Biochemist: Our starting design is a 71-residue minibinder: MEIYYFEFEGVEIEVDKDNFTPELRKKVYRKLKKKHPDKIGVYFESDDDYFDLYFIDENGEEDKLEKKKKQ

Its target is the Peptidase A2 domain-containing protein from Rhizophagus irregularis: MKNEEKKTTAMRTELEVEDQLVSVIIDTGAAVSVITDKLRRRLNIPIFGKSKFRCIIANGQKIAALGKANITLRYKDELETLKEVEVIDSEEEDLILGNDIWKLYNAKINFEDHTLRIEEKGEIITIPVGYEREAIYESEESEDDEEYESNDEGEVFKMHQNFK

Predicted complex (target, then binder):
């Protein structure tokens, strides 16, 4: 029997998040940056407020954010910034940086040399990016990786990440 | 500078209202969590004449911290 191997390709870079190295996801298709609750717990970061953020996972279910958190992102001596993120209820360990941060830094991705270039205080910071295939256990139940849907709670959010 | 002293079930917390940053909030949380691992968040409420601090448990319930006289 031929198995069907489903792989998800994510653009990633290593950043220091709360002084720990984390392979974060760069998602230019996401309007809002999110952290999973499992990663938040590992980084020992408190929730500080409520959120109206909702996302839609692969089975069509809406998941509300658990709240908001502040994380410190650092890249070498070149970047240190505080970012407010939405906390979602997931047992994956992921930080997904969306366009809310990339627009702030005028981000440009160069696919030829595999870099993310951002601007801060008039300086160009060049951060290497990679593409990782995320193997999951062989399952025919895996849904496709994107649904785009308008949310009654206000703003429309498209989540590229498949959260189970 | 406006210093507030709080106590919560054996954990003592001193905060400067004018400098209660996200970094200080993380420190308060980490100190609390060592003795009270069910807490997931820290919330505050302030105005010109008050500053109140709350801990949020895993059920989303808020516990207001008792203010103490000067430390």
């Amino acid at each position: 029997m031929k198995n069907e191997e489903k792989k998800t390709t994510a653009m990633r870079t290593e950043l220091e998040v709360e002084d720990q190295l984390v392979s974060v996801i760069i998602d230019t298709g996401a309007a809002v940056s999110v952290i999973t609750d499992k990663l938040r717990r590992r980084l020992n970061i408190p929730i500080f407020g409520k959120s109206k953020f909702r996302c839609i996972i692969a089975n069509g279910q809406k998941i509300a954010a658990l709240g908001k958190a502040n994380i410190t992102l650092r890249y070498k001596d070149e970047l240190e910034t505080l970012k407010e993120v939405e906390v979602i209820d997931s047992e994956e360990e992921d930080l997904i940086l969306g366009n809310d941060i990339w627009k702030l830094y005028n981000a440009k991705i160069n696919f030829e040399d595999h870099t993310l270039r951002i601007e801060e205080k008039g300086e160009i910071i060049t951060i290497p990016v990679g593409y990782e295939r995320e193997a999951i256990y062989e399952s025919e139940e895996s849904e496709d990786d994107e649904e785009y849907e308008s949310n009654d709670e206000g703003e429309v959010f498209k989540m590229h990440q498949n959260f189970k | 500078m406006e210093i507030y002293y709080f106590e919560f079930e054996g954990v003592e917390i001193e905060v400067d209202k004018d400098n209660f940053t996200p970094e200080l909030r993380k420190k308060v949380y980490r100190k609390l969590k060592k003795k009270h691992p069910d807490k997931i968040g820290v919330y505050f409420e302030s105005d010109d004449d008050y500053f109140d601090l709350y801990f949020i448990d895993e059920n989303g319930e808020e516990d207001k911290l008792e203010k103490k006289k000067k430390q």

How does the binder sit?

Structural biologist: All structures and binding effects here are inferred by computation, not measured. Along the binder's first helix, Pro22, Arg25 and Tyr29 rest against the target, while Lys26 and Arg30 form salt bridges with target Glu18. In the binder's third strand, Ile40 and Val42 hydrogen-bond to target Ile47, backbone to backbone. This is our reference until a better design replaces it.

Biochemist: Suppose we change binder Arg25 to Pro and Tyr29 to Phe. Is that an upgrade?

Structural biologist: No, a predicted downgrade. Arg25 lies against target Phe48 and hydrogen-bonds to target Asn70, while Tyr29 covers target Asn44, Ile45 and Pro46. The variant cannot be placed reliably, so its contacts are unknown. Proline may distort the helix, but neither replacement is tested alone.

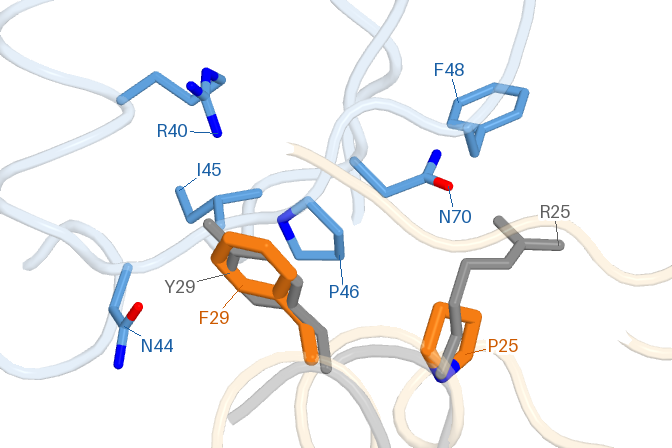
Arg25 to Pro and Tyr29 to Phe on the reference pose, with old side chains gray, new ones orange and target residues, including Pro46 and Phe48, blue. Only one of the repeated predictions is pictured each time, with dashes for its possible hydrogen bonds; the text goes by what most predictions agree on, which may be fewer bonds.

Biochemist: If we introduce Lys26 to Tyr and Tyr29 to Ile, should the binder improve?

Structural biologist: No, expect a decline. Lys26 pairs with target Glu18 and hydrogen-bonds to target Thr72. The new arrangement is uncertain, but tyrosine cannot supply that positive charge, and isoleucine may cover less surface than the Tyr29 ring.

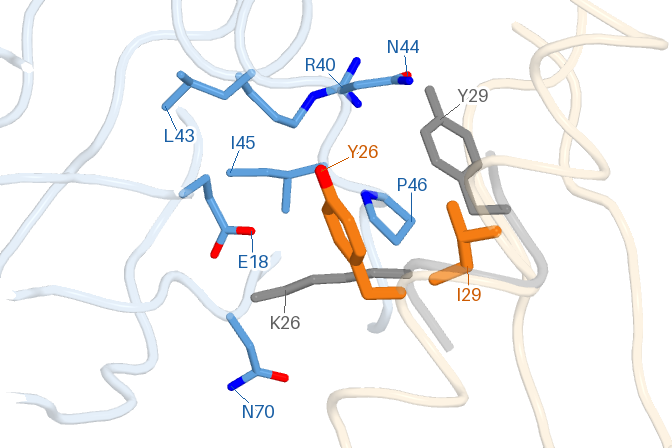
Lys26 to Tyr and Tyr29 to Ile on the reference pose, near target Glu18 and Pro46.

Biochemist: Would you expect Lys33 to Leu and Glu58 to Asp to destabilise the complex?

Structural biologist: Yes, it is likely destabilised, with no dependable pose. Helical Lys33 only grazes target Arg41 and Asn44, and Glu58, in a loop, has no lasting target partner. The contacts don't explain this result.

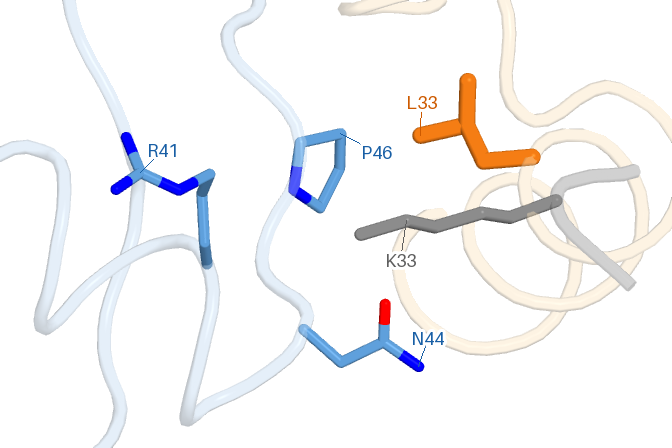
Lys33 to Leu on the reference pose, near target Arg41 and Asn44.

Biochemist: What is the expected outcome of Arg30 to Tyr, Phe51 to Leu and Lys64 to Pro?

Structural biologist: Diminished binding is predicted. Arg30 pairs with target Glu18 and hydrogen-bonds to the backbone of target Leu43 and Asn44; the other two are strand residues without regular target contact. The variant's placement is unclear, and either the lost salt bridge or a proline-disrupted strand could contribute.

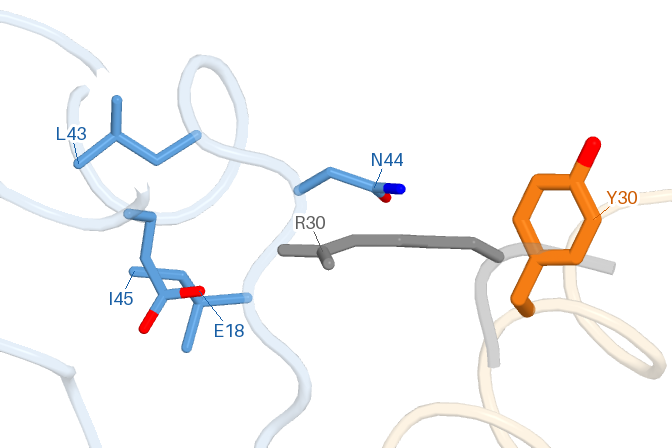
Arg30 to Tyr, near target Glu18, Leu43 and Asn44.

Biochemist: Does a design with Pro22 to Ala and Val42 to Ala bind more tightly than the reference?

Structural biologist: No, less tightly in the prediction. Pro22 nestles against target Asn70 and Leu82, and Val42 pairs with the backbone of target Ile47. No clear pose emerges. Alanine retains the backbone groups for pairing, but favors strands less than valine, which may matter.

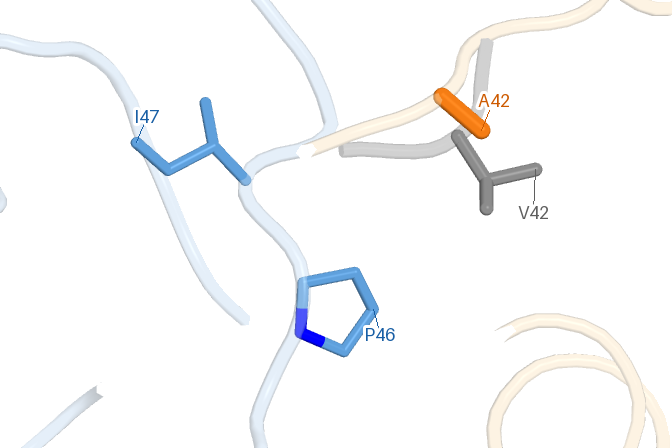
Val42 to Ala on the reference pose, near target Pro46 and Ile47.

Biochemist: Suppose we change Arg30 to Val, Ile40 to Ala and Ile56 to Val. An upgrade?

Structural biologist: No, a computed downgrade, with the new contacts unresolved. Valine cannot reproduce the Arg30 salt bridge to target Glu18. Ile40 bonds through its backbone to target Arg40 and Ile47, and Ile56 skims the latter, so shrinking both might also loosen that region.

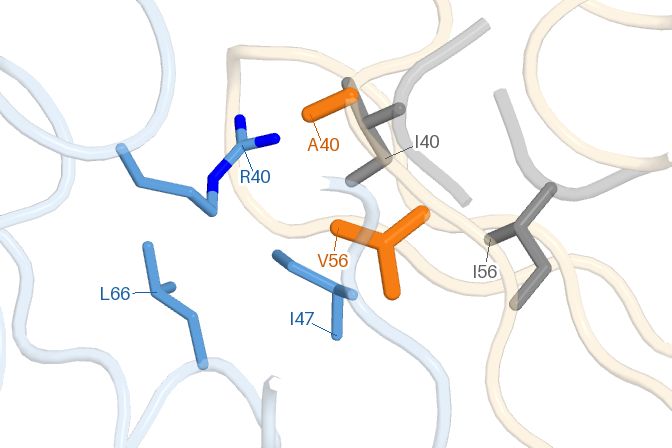
Ile40 to Ala and Ile56 to Val, near target Arg40, Ile47 and Leu66.

Biochemist: With Tyr29 to Arg, Ile40 to Thr and Tyr43 to Lys, should we expect improvement?

Structural biologist: No, expect a decline. Tyr29 spreads over target Asn44 through Pro46, while Tyr43, on the same strand as Ile40, brushes target Phe48. Flexible, charged chains may be poor substitutes for those rings, though there is no trustworthy pose to confirm it.

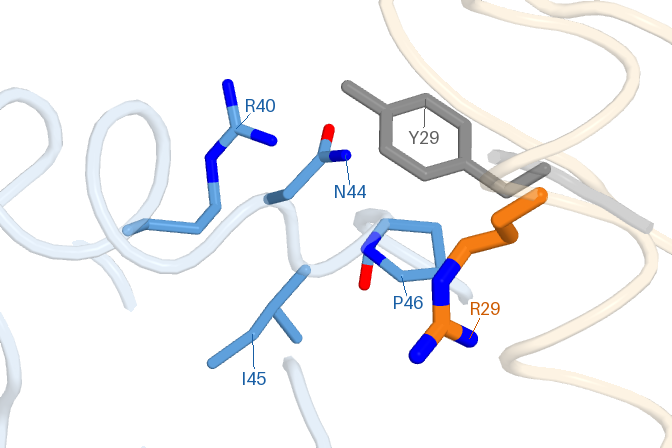
Tyr29 to Arg on the reference pose, near target Arg40, Asn44 and Pro46.

Biochemist: Would Glu23 to Tyr, Arg30 to Tyr and Lys33 to Tyr destabilise the complex?

Structural biologist: Yes, destabilisation is predicted, and the geometry is uncertain. Helical Glu23 sits near the like-charged target Glu18, so removing its charge could relieve repulsion. However, it also hydrogen-bonds to target Thr72, and losing the Arg30 salt bridge may outweigh any relief.

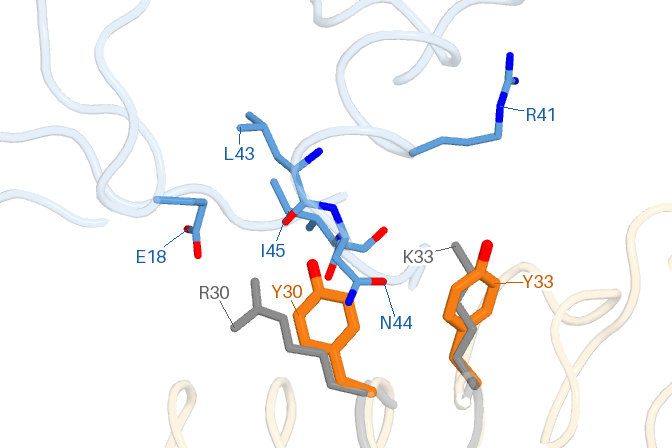
Arg30 to Tyr and Lys33 to Tyr on the reference pose, near target Glu18 and Asn44.

Biochemist: What should come of Tyr29 to Gln, Ile40 to Val and Tyr43 to Phe?

Structural biologist: Weaker binding is expected, without a settled pose. The strand replacements near target Ile47 and Phe48 are conservative, whereas glutamine removes the ring over target Pro46. That is a plausible cause, though the effects cannot be separated.

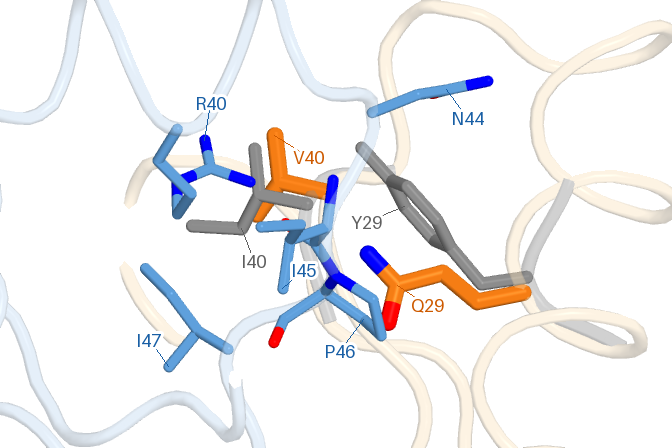
Tyr29 to Gln and Ile40 to Val on the reference pose, near target Pro46 and Ile47.

Biochemist: Does a design with His36 to Phe, Val42 to Ile and Gly60 to Lys bind more tightly?

Structural biologist: Yes, more tightly as modelled, and all three enter the reference. Ile42 keeps the backbone pairing with target Ile47, and like valine it suits a strand. Lys60, in the fifth strand, reaches target Leu66, where glycine offers no side chain, and Tyr43 gains packing against target Lys50. Loop position 36 has no consistent target contact either way. The broader interface may explain the gain.

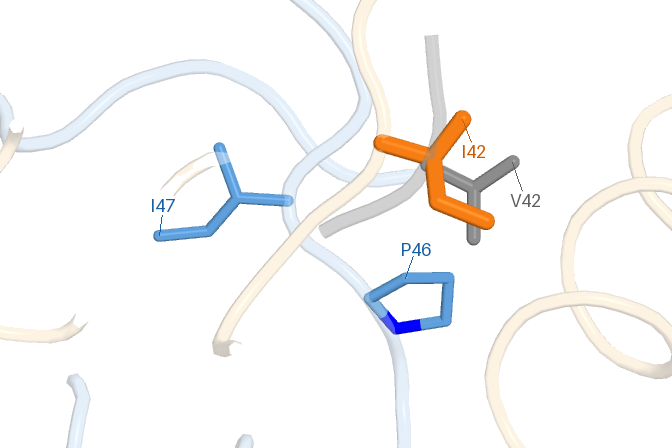
Val42 to Ile, near target Pro46 and Ile47.

Biochemist: Suppose we now change Arg25 to Tyr, Lys27 to Arg and Lys33 to Leu. Is that an upgrade?

Structural biologist: No, a large predicted downgrade. Of these helix residues, Arg25 engages target Phe48 and Asn70, Lys33 hardly reaches target Asn44, and Lys27 has no regular target partner. Without a reliable new pose, the cause stays open.

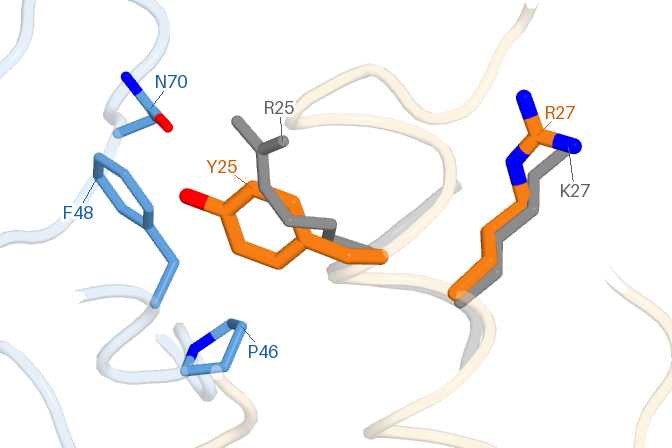
Arg25 to Tyr and Lys27 to Arg on the reference pose, near target Phe48 and Asn70.

Biochemist: If we introduce Thr21 to Asp, Arg25 to Val and Lys27 to Glu, should binding improve?

Structural biologist: No, expect a steep decline. Neither loop residue Thr21 nor Lys27 holds the target, and the variant's placement is doubtful. Valine may be too short to span target Phe48 and Asn70, and its side chain cannot hydrogen-bond. The binder also becomes more negative.

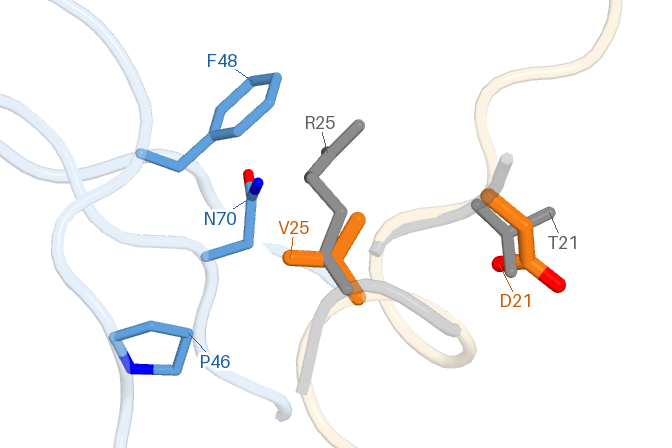
Arg25 to Val and Thr21 to Asp, near target Phe48 and Asn70.

Biochemist: Would you expect Ile40 to Tyr and Phe44 to Trp to destabilise the complex?

Structural biologist: Yes, severe destabilisation is predicted. In this reference, Ile40 both pairs with and leans on target Ile47, while Phe44 lightly meets target Phe48. Bulkier residues might crowd the pairing strand, although their actual positions are unresolved.

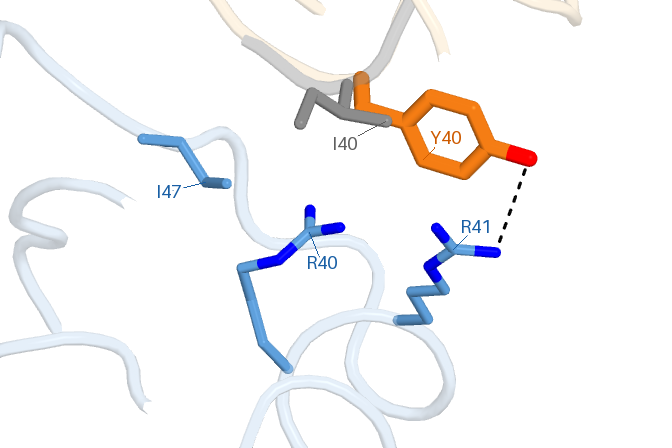
Ile40 to Tyr, near target Arg40, Arg41 and Ile47.

Biochemist: What is the expected outcome of Arg30 to Phe, Ile42 to Arg and Lys60 to Leu?

Structural biologist: Greatly diminished predicted binding, with no convincing pose. These positions engage target Glu18, Ile47 and Leu66, respectively. Each design lacking Arg30 so far fares worse, suggesting its salt bridge matters, but other replacements always accompany that loss.

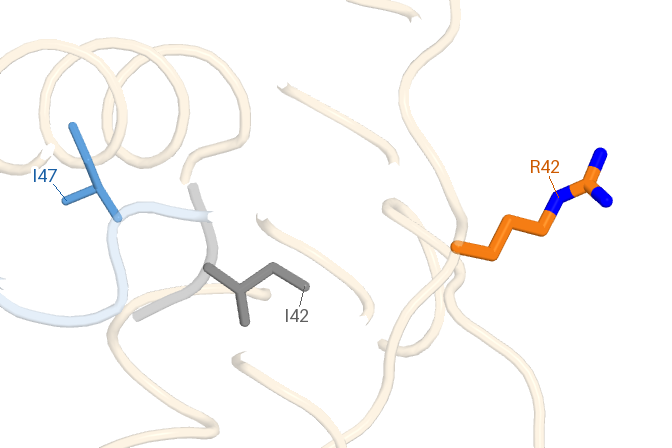
Ile42 to Arg on the reference pose, near target Ile47.

Biochemist: Does a design with Lys26 to Asn, Tyr43 to Phe and Ile56 to Trp bind more tightly?

Structural biologist: No, far less tightly by computation. Asparagine lacks the charge that Lys26 offers target Glu18. Tyr43, now lying along target Phe48, Gly49 and Lys50, loses its hydroxyl, and tryptophan could be too large beside target Ile47. With the new geometry unknown, any could contribute.

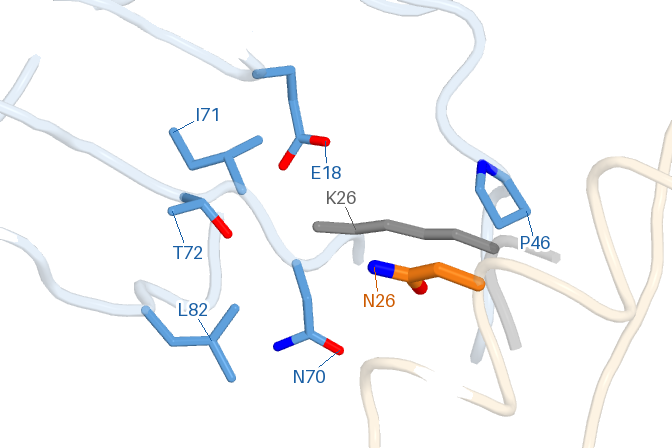
Lys26 to Asn on the reference pose, near target Glu18, Pro46 and Thr72.

Biochemist: Suppose we change Arg25 to Tyr, Lys33 to Leu and Ile56 to Leu. An upgrade?

Structural biologist: Yes, a predicted upgrade, and all three carry forward. Tyr25 preserves arginine's contacts with target Phe48 and Asn70 and adds target Pro46, its ring suited to packing and its hydroxyl to hydrogen bonding. Leu33 and Leu56 turn glancing contacts into packing against target Asn44 and Ile47, respectively, and Ile42 now meets target Pro46 too.

The same Tyr25 and Leu33 fare far worse alongside Lys27 to Arg. Perhaps Leu56 in the fourth strand helps, Arg27 hurts, or both. A losing combination does not rule out each of its members.

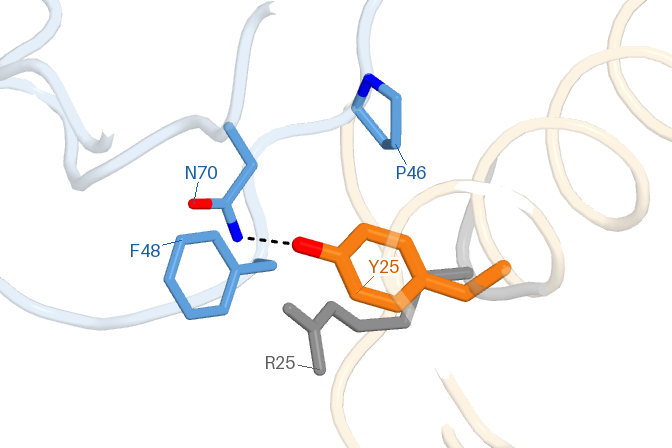
Arg25 to Tyr, near target Pro46, Phe48 and Asn70.

Biochemist: If we introduce Leu24 to Ala and Lys68 to Ile, should the binder improve?

Structural biologist: Yes, improvement is expected, and this becomes the reference. Neither helix position 24 nor loop position 68 maintains target contact before or after, so the interface offers no explanation.

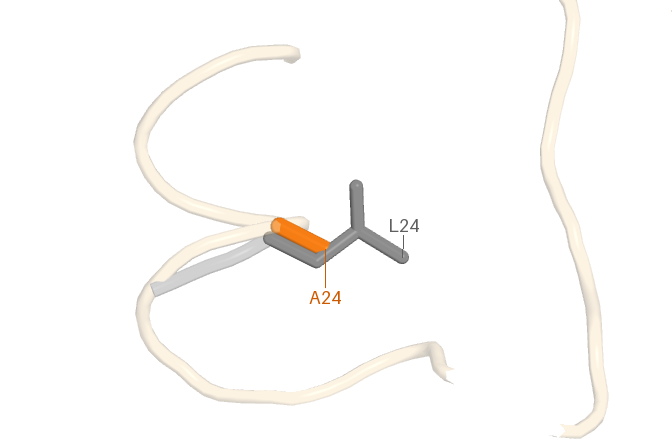
Leu24 to Ala, with no target residue close enough to draw.

Biochemist: Would Glu7 to Asp and Phe8 to Tyr destabilise the complex?

Structural biologist: No, it is likely stabilised, and both are kept. These first-strand positions have no persistent target partner in either design, and Lys26 loses some packing against target Asn70. The contacts don't account for the predicted gain.

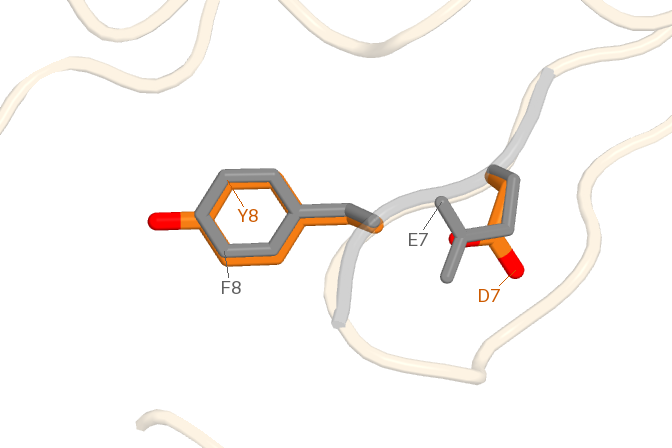
Glu7 to Asp and Phe8 to Tyr, with no target residue close enough to draw.

Biochemist: Which design is best overall?

Structural biologist: That last one, predicted to be far better than the start: MEIYYFDYEGVEIEVDKDNFTPEAYKKVYRKLLKKFPDKIGIYFESDDDYFDLYFLDENKEEDKLEKIKKQ

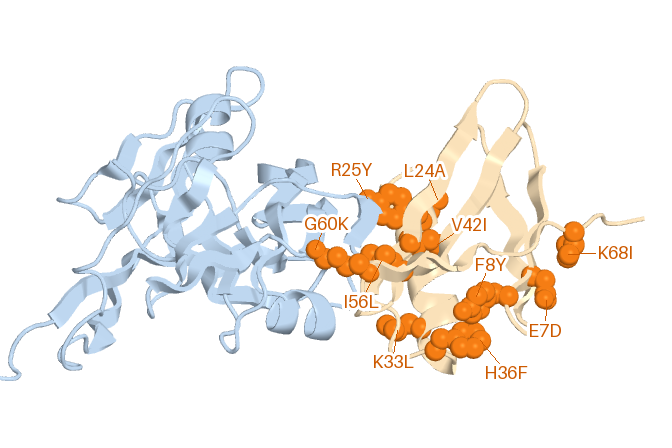
The final complex, with the target pale blue, the binder pale orange and side chains differing from the start as orange spheres.

Biochemist: What does this target want from a binder?

Structural biologist: The predictions favor a helix and a strand gripping the target around its Pro46 and Ile47. On the helix, that means long, positive side chains at 26 and 30 for target Glu18, tyrosine rings at 25 and 29 around target Pro46, and nonpolar packing from Pro22 and Leu33. On the strand, they favor isoleucines at 40 and 42, their backbones paired with target Ile47, and Tyr43 along target Ile47 through Lys50. Further out, Leu56 meets target Ile47, Lys60 rests on target Leu66, and Glu62 forms a salt bridge with target Lys50.

They disfavor designs that remove the charge at 26 or 30, lose the ring at 29, put proline within the helix or a strand, or place tiny, bulky or charged residues where the strand pairs. Because the replacements come in groups, each of these preferences remains an inference.